# Substitutions in a nanobody designed against thioredoxin

The target, thioredoxin from Salibacterium salarium: MNEIDSDGFKNQSQGSTAVVFFYTPLCGTCKLAQQMMEHVEKIYDGFLFYKANINQVPDVAKKEKIESVPCLKLYKNGQVMETIYAFHSIPSLLKKLHPSLKQFIKTNK

The starting binder, a 115-residue nanobody: QVQLVESGGGLVQAGGSLRLSCAASGFTVEDALIAWYRQAPGKEREWVAAIIPMYDITKYADSVKGRFTISRDNAKNTVYLQMNSLKPEDTAVYYCYVLQSGAYWGQGTQVTVSA

Predicted starting complex, target first:
């Protein structure tokens, strides 16, 4: 997942489809969640997945009302489609993400 | 308690085939992502293949695509790696991996491909 700043967040969240993973470097539970997201990213075509350190984008964290980390937000056409704080398993994440992302599944790669 | 036990490794000639098994306990493979990694002598552990059984999603590293097939048997709670057209470069210890409530590894099974 590519790191983004506030300008990158504006561009990607207002575009067609983006998934943003919000974290901090000192968050122990963020490490397992990030490992999960790295595997999820491999399922889908394109550069849809981004990460944001909320310490470096406090304006975004406030505007998006990030209550805790880890947090995952799915954006489609400028709208928040999912907000996820629970990273129990990859299948449980996909249950929420797959309806919006299934057209991006890699068939040959 | 999560446990992964690999089996099916061995010595095989180049062009040959092996099937690896990863027997899982402490979780249901249908509810997880299960992956195979490998580590050749003097190299870092590298990702080989993954399966998400609930969605029938499979993914492969470019170096094994078309030669290896990952599958599962939910009734046996087991994941398989079918390895065809084996090359000496495939020689490694193969590890089963699950990401659930934590990251868990099997103890590994040796695959040796002779020229």
């Amino acid at each position: 997942m590519n790191e983004i700043d506030s300008d990158g967040f504006k561009n990607q969240s207002q575009g067609s489809t983006a998934v943003v993973f919000f974290y901090t470097p000192l968050c122990g539970t963020c490490k397992l969640a990030q490992q999960m997201m790295e595997h999820v990213e491999k399922i889908y075509d394109g550069f849809l997945f981004y990460k944001a350190n909320i310490n470096q984008v406090p304006d975004v964290a406030k505007k998006e009302k990030i209550e805790s980390v880890p947090c995952l937000k799915l954006y489609k056409n400028g709208q928040v489609m999912e907000t996820i704080y629970a990273f129990h398993s990859i299948p449980s994440l996909l249950k929420k993400l797959h309806p919006s992302l299934k057209q991006f599944i890699k068939t040959n790669k | 308690q999560v446990q992964l036990v690999e089996s099916g490794g061995g010595l095989v000639q180049a062009g040959g085939s092996l099937r690896l098994s990863c027997a899982a306990s402490g979780f249901t493979v249908e509810d997880a992502l299960i992956a195979w990694y490998r580590q050749a002598p003097g190299k870092e552990r590298e990702w080989v293949a993954a399966i998400i059984p609930m969605y029938d999603i499979t993914k492969y590293a470019d170096s094994v695509k078309g030669r290896f097939t990952i599958s599962r048997d939910n009734a046996k709670n087991t994941v398989y790696l079918q390895m065809n057209s084996l090359k000496p470069e495939d020689t490694a210890v193969y590890y089963c991996y699950v990401l659930q409530s934590g990251a868990y590894w099997g103890q590994g099974t040796q695959v040796t491909v002779s020229a």

The site comprised target residues L32, Q35, M36, H39, K42, I43, I90, P91, L94, K95 and H98 in helices, and H88, S89, I105 and N108 in loops. Nanobody numbering is sequential rather than Kabat or IMGT. All structures and binding outcomes were computed, not measured. Each trial was built on and compared with the reference, the best design up to that point.

## Trial 1: K59Y

K59Y greatly improved predicted binding over the starting design, which could not be placed reliably on the target. The new Y59, in CDR2, hydrogen-bonded to target H39 and lay against K42 and I43. Tyrosine probably suited this helix because its ring could cover nonpolar side-chain atoms while its hydroxyl paired with the histidine. The variant became the reference.

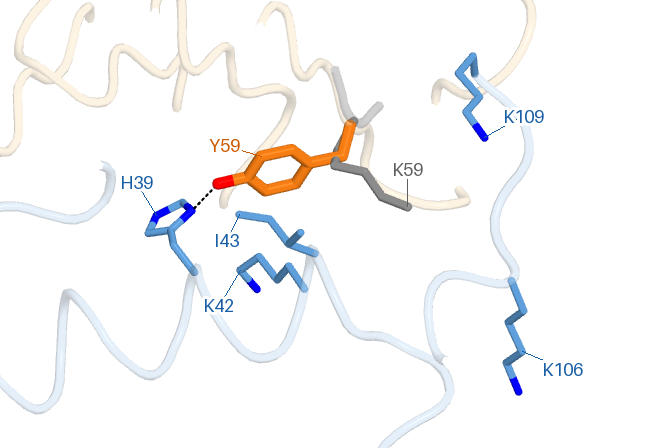
K59Y near target H39, K42 and I43, with the old side chain gray, the new one orange and target residues blue. Each close-up shows one of several predicted models, with close polar atoms joined by dashes; the text follows the consensus of the predictions, so the two can differ.

## Trial 2: Y55F

The binding prediction for Y55F was essentially no change. In CDR2, Y55 had rested on target P91 and L94 and hydrogen-bonded to the P91 backbone. Lacking the hydroxyl, F55 lost that bond but kept the packing and reached target K95, as did binder M54. The hydroxyl thus seemed dispensable, perhaps offset by the added packing. The reference was unchanged.

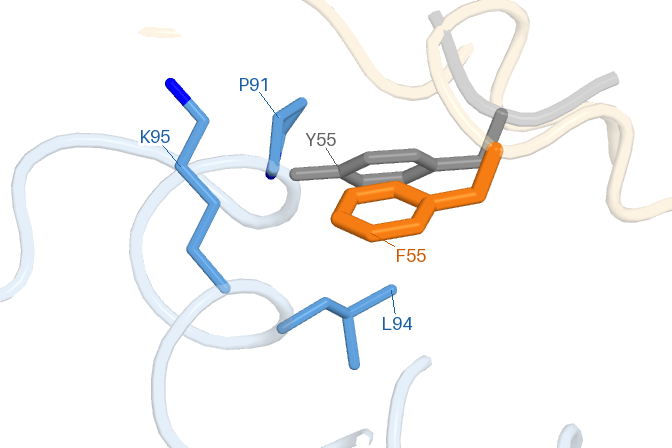
Y55F beside target P91, L94 and K95.

## Trial 3: A35V, Y59R, Y97F, G102S

After these substitutions, the binder showed a large loss in predicted affinity and had no dependable binding mode. Y59R put a positive charge where the ring had met target K42, and Y97F, in CDR3, removed the hydroxyl that had bonded to Q35. Binder A35 and G102, which had only grazed target H39 and L32 respectively, both grew larger. Any of these could have contributed, and none was kept.

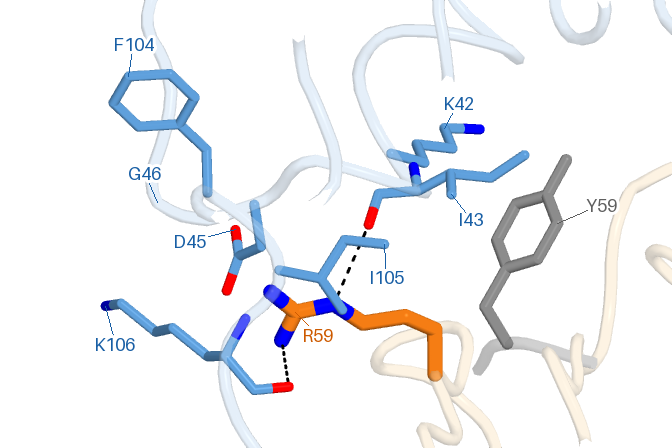
Y59R with target residues including K42, I43 and K106.

## Trial 4: A50Y, Y55V, Y59I, A103H

This combination sharply reduced predicted binding and was discarded. In CDR2, Y50 took over the former contacts of Y59 with target H39, K42 and I43, while I59 lay against I43 and I105. V55 only brushed L94, and H103 remained marginal at Q35. The binder shifted, and its L33, Y37 and W47 all lost their contacts with target H39. New contacts from binder Y97 to H39 and I57 to H98 apparently could not compensate.

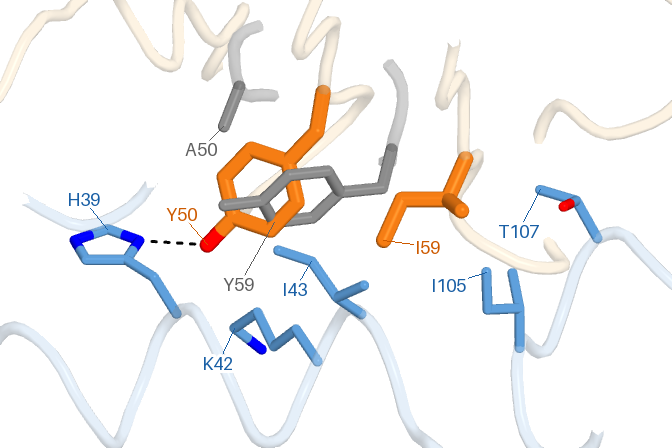
Y59I and A50Y near target H39, K42, I43 and I105.

## Trial 5: Y55H, I57T, Y97H, L99Y

The predicted effect of this set was a large reduction in binding, and the complex could not be modelled with confidence. Histidines replaced the tyrosines that had bonded to the target P91 backbone and Q35. I57T added polarity near target I43 and L94, and L99Y put a bulky ring where a CDR3 leucine had fitted against Q35 and M36. Binder Y59 was still present, so it was evidently insufficient alone. The reference stood.

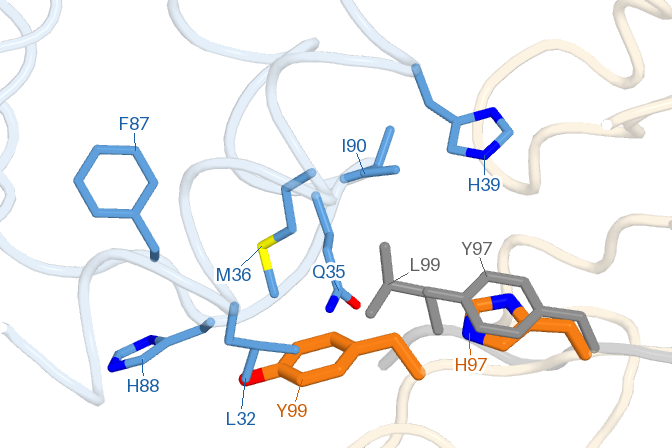
L99Y and Y97H laid onto the reference pose, near target Q35, M36, H39 and I90.

## Trial 6: D31M, I52V, Y59K, A103P

These substitutions lowered predicted binding and were not adopted. K59 lay against target I43 and bonded to its backbone, but lacked the tyrosine's contacts with H39 and K42. Position 52 in CDR2 traded target I43 for L94, while M31 and P103 stayed peripheral. Binder Y97 gained packing with H39, but W47 lost it, and Y55 parted from P91. Reversing K59Y was a plausible, though not isolated, cause.

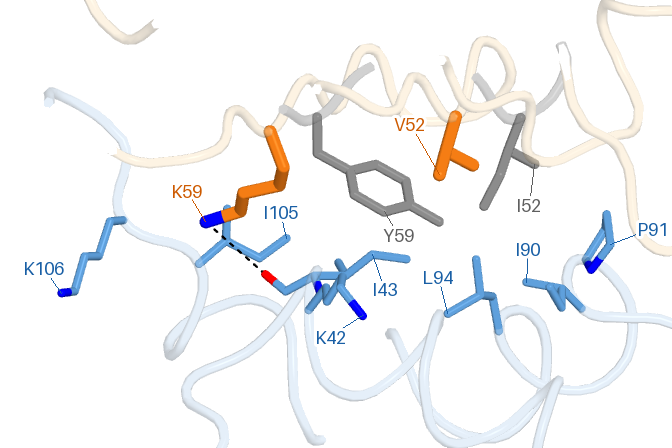
Y59K and I52V with target K42, I43, I90, P91 and L94.

## Trial 7: L33S, A35G, Y55R, Y59N

The prediction for this variant was a large loss of binding, with no credible placement on the target. In CDR1, L33S shortened a side chain that had spanned target H39 and I90, and A35G removed a methyl group near H39. Y55R and Y59N replaced the rings covering P91 and L94, and K42 and I43. So much lost nonpolar surface probably left little to hold the complex together. Nothing was carried forward.

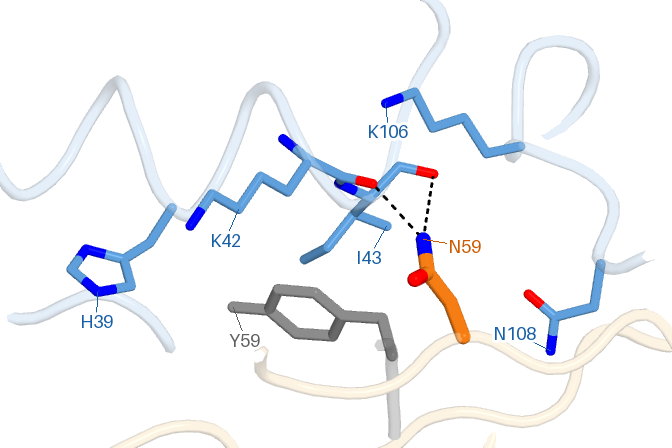
Y59N near target H39, K42 and I43.

## Trial 8: D31E, L33F, Y59L, L99A

With these substitutions, predicted affinity fell far below that of the reference, which was retained. F33 preserved the contacts with target H39 and I90, and E31 remained peripheral. L59 kept only I43, while the short A99 met I90 instead of Q35 and M36. Binder W47 lost H39, M54 lost P91, and Y55 lost its hydrogen bond. Reduced coverage of the helix bearing H39 probably outweighed new contacts from binder Y55 to H98 and S101 to the H88 backbone.

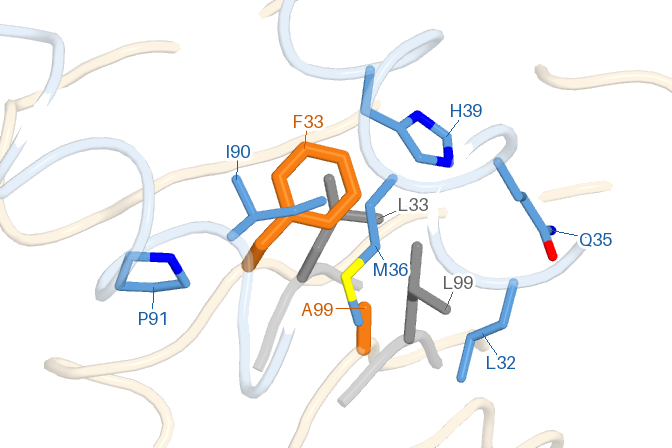
L33F and L99A with target Q35, M36, H39, I90 and P91.

## Trial 9: L99M

L99M reduced predicted binding and was set aside. The longer, more flexible methionine kept target Q35 and M36 and also reached L32 and I90. However, binder W47 lost its packing with H39, and Y97 its hydrogen bond to Q35. In this background, the wider reach seemed to come at the expense of other contacts.

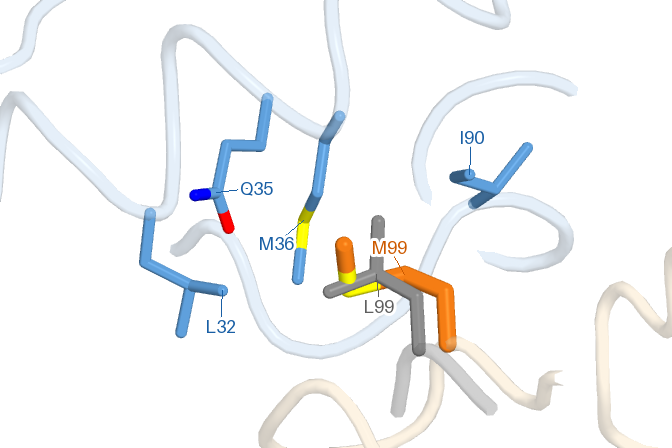
L99M among target L32, Q35, M36 and I90.

## Trial 10: I52M, I57T, Y59I, S101D

The modelled effect of this set was a steep reduction in binding, leaving the binder's placement uncertain. All three CDR2 substitutions altered side chains that had touched target I43, and Y59I also removed the hydroxyl bonded to H39. S101D added a charge to CDR3 near target L32 and H88. Disruption around I43 was a possible explanation. The reference remained in place.

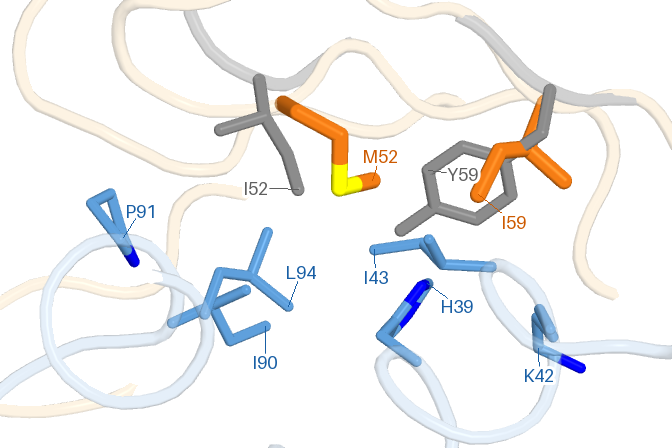
Y59I and I52M laid onto the reference pose, near target H39, K42, I43 and I90.

## Trial 11: L33F, Y55F, Y59L, L99G

This combination greatly weakened predicted binding and was dropped. F33 kept target H39 and I90, and L59 covered K42 and I43 without bonding to H39. G99, having no side chain, gave up Q35 and M36. The binder shifted: F55 and M54 left target P91 and met K95, F55 also reached H98, and I57 met I105. Binder W47 lost H39 and Y97 its bond to Q35. As in trial 8, shrinking positions 59 and 99 together may have loosened the hold on the H39 helix.

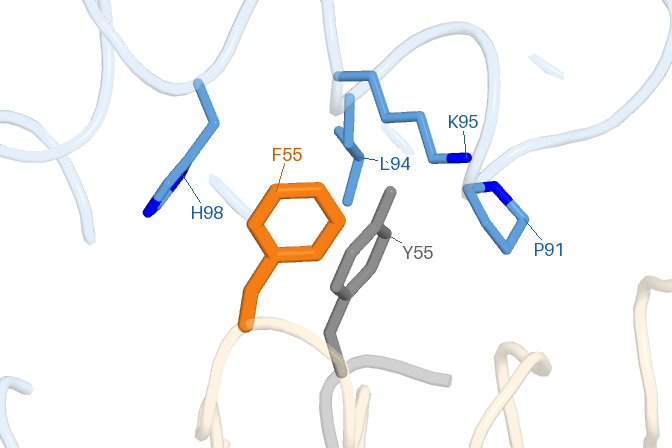
Y55F with target P91, L94, K95 and H98.

## Trial 12: V29I, A32G, I52V, Y55F

The prediction for these substitutions was a gain in binding. F55 gave up the backbone hydrogen bond but lay along target P91, L94, K95 and H98, and binder M54 also reached K95. Position 52 moved from target I43 to I90, while Y97 lost its bond to Q35. In CDR1, I29 had no persistent target contact and G32 only grazed P91. Since Y55F alone had been neutral, the accompanying changes may have helped seat the ring. This variant became the reference.

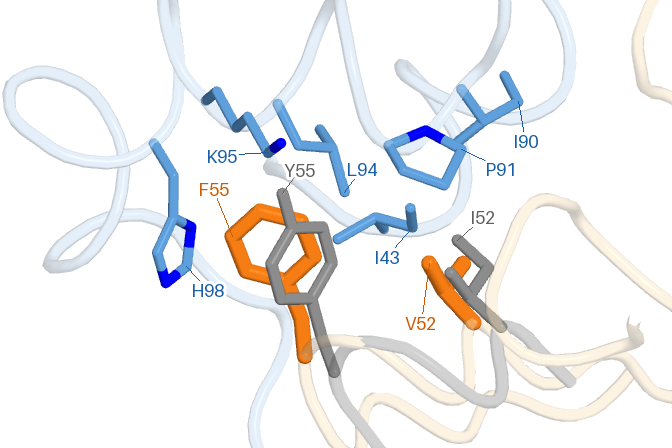
Y55F and I52V with target I43, I90, P91, L94, K95 and H98.

## Trial 13: D31L, F55Y, Y59K, A103P

After these substitutions, the binder showed a large drop in predicted affinity, and its position was unresolved. Y59K removed the ring serving target H39, K42 and I43, and F55Y restored a hydroxyl near P91. D31L and A103P altered the margins of the interface. Because tyrosine had previously been tolerated at position 55, Y59K was the likelier cause. The trial 12 design remained the reference.

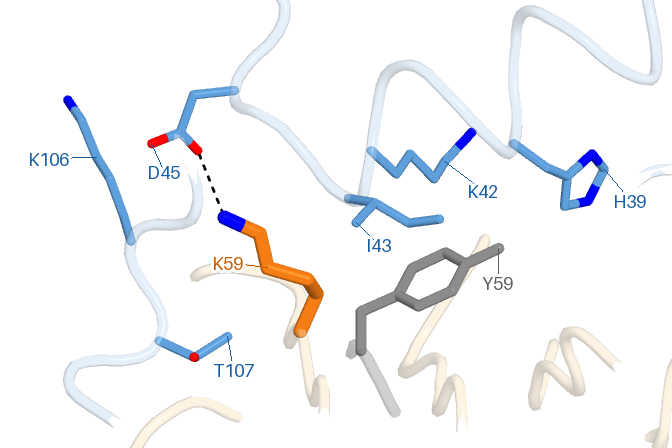
Y59K beside target H39, K42 and I43.

## Trial 14: S101A

S101A left predicted binding about as it was. In CDR3, S101 had lightly touched target L32 and H88, whereas A101 formed a backbone-to-backbone hydrogen bond with H88. That bond brought no evident benefit, and the serine hydroxyl appeared unimportant. The substitution was not kept.

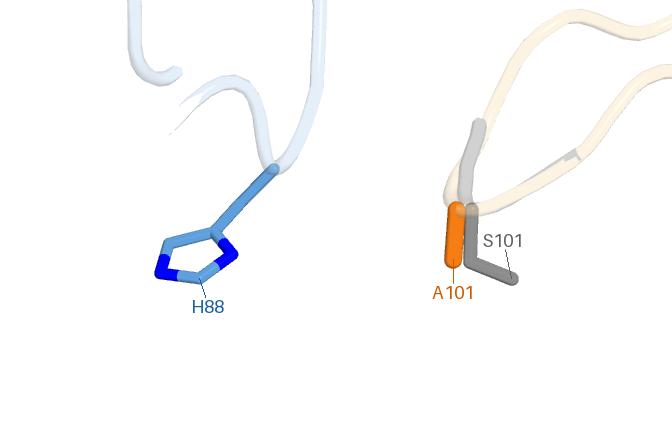
S101A next to target H88.

## Trial 15: D31M, Y59K, Q100T, A103P

The effect of this set on predicted binding was a large reduction, so the reference stood. K59 lay against target I43 and bonded to the backbone at I43 and K106, but lacked the contacts with H39 and K42. M31, T100 and P103 touched the target only lightly. Binder V52 moved from I90 to L94, I57 gained I105, and Y97 gained H39. Again, a lysine's backbone bonds seemed a poor replacement for the tyrosine ring.

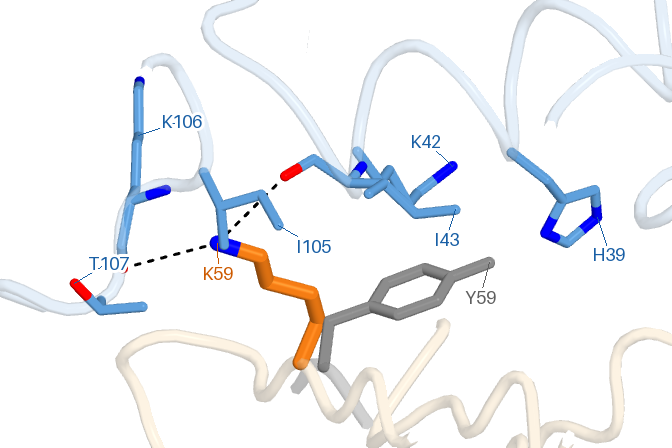
Y59K with target H39, K42, I43, I105 and K106.

## Trial 16: L99M

On the trial 12 background, L99M made essentially no difference to predicted binding and was not adopted. M99 added target L32, H39 and I90 to the leucine's Q35 and M36. Binder Y97 now lay against H39 and hydrogen-bonded to it, while Y37 and Y59 lost their bonds to that histidine. V52 moved from I90 to L94. These exchanges apparently balanced, and the contrast with trial 9 suggested that methionine's effect depended on its surroundings.

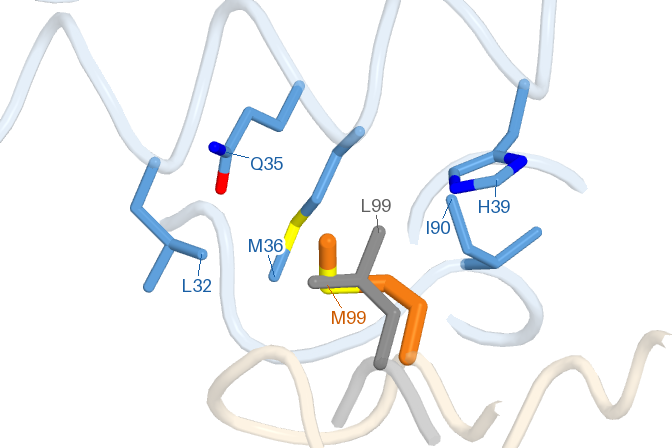
L99M surrounded by target L32, Q35, M36, H39 and I90.

## Trial 17: T58K, L99M, Q100L, A103P

The prediction for this combination was stronger binding. M99 lay against target Q35, M36, H39 and I90. As in trial 16, binder Y97 replaced Y37 and Y59 as the hydrogen-bond partner of H39, and V52 moved to L94. K58 had no lasting target contact, L100 only skimmed M36, H88 and S89, and P103 stayed marginal at L32 and Q35. Since L99M alone was neutral, the gain apparently required at least one of these three, perhaps through loop conformation, but the contacts did not explain it. All four substitutions were kept.

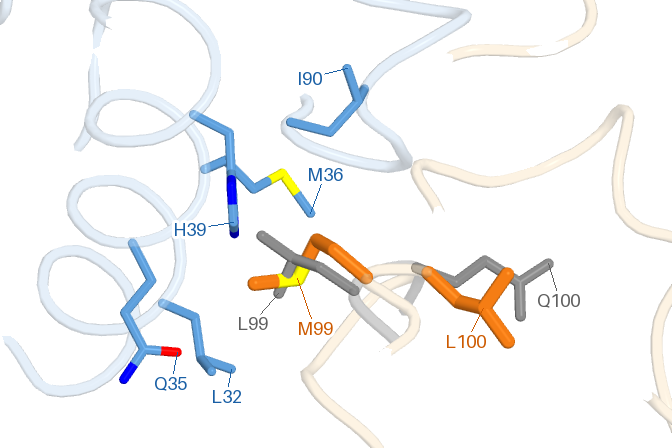
L99M and Q100L with target L32, Q35, M36, H39 and I90.

## The final design and what the predictions favored

The trial 17 variant was the best design overall: QVQLVESGGGLVQAGGSLRLSCAASGFTIEDGLIAWYRQAPGKEREWVAAIVPMFDIKYYADSVKGRFTISRDNAKNTVYLQMNSLKPEDTAVYYCYVMLSGPYWGQGTQVTVSA

It carried V29I, A32G, I52V, Y55F, T58K, K59Y, L99M, Q100L and A103P. Its interface was modelled with confidence, and its predicted binding far exceeded that of the starting design.

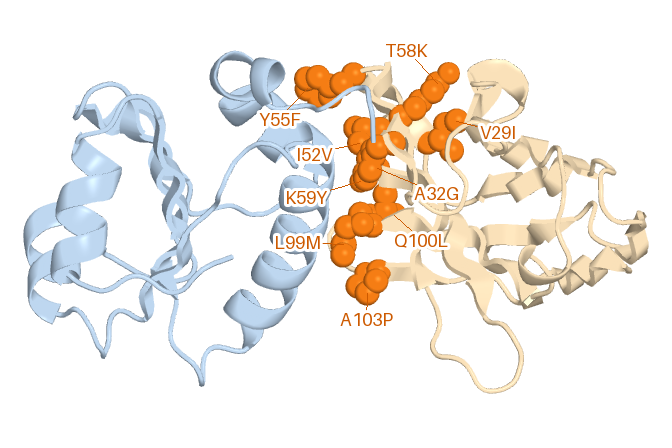
The final complex, with the target pale blue, the binder pale orange and side chains that differ from the start as orange spheres.

The predictions favored broad, largely nonpolar coverage of two helical stretches of the target. On the first, binder Y59 covered K42 and I43, supported by framework W47 at K42 and by I57 at I43 and nearby I105. K59Y was the only substitution to improve predicted binding alone, and its ring may have mattered more than its hydrogen bond, which the final design lacked. Target H39 was met by binder L33, M99 and Y97, the last supplying a hydrogen bond. Position 99 favored leucine or, depending on background, methionine against target Q35 and M36.

On the second stretch, the predictions favored an aromatic ring at binder position 55, finally a phenylalanine along target P91, L94, K95 and H98. Hydrophobic side chains completed the cover: M54 at P91 and K95, V52 at L94, and L33 and M99 at I90.

The predictions disfavored replacing binder Y59 with charged, small polar or aliphatic residues, putting valine, histidine or arginine at 55, and putting alanine, glycine or tyrosine at 99, although these were tested only in combinations. Added contacts did not reliably help when existing ones were lost in exchange.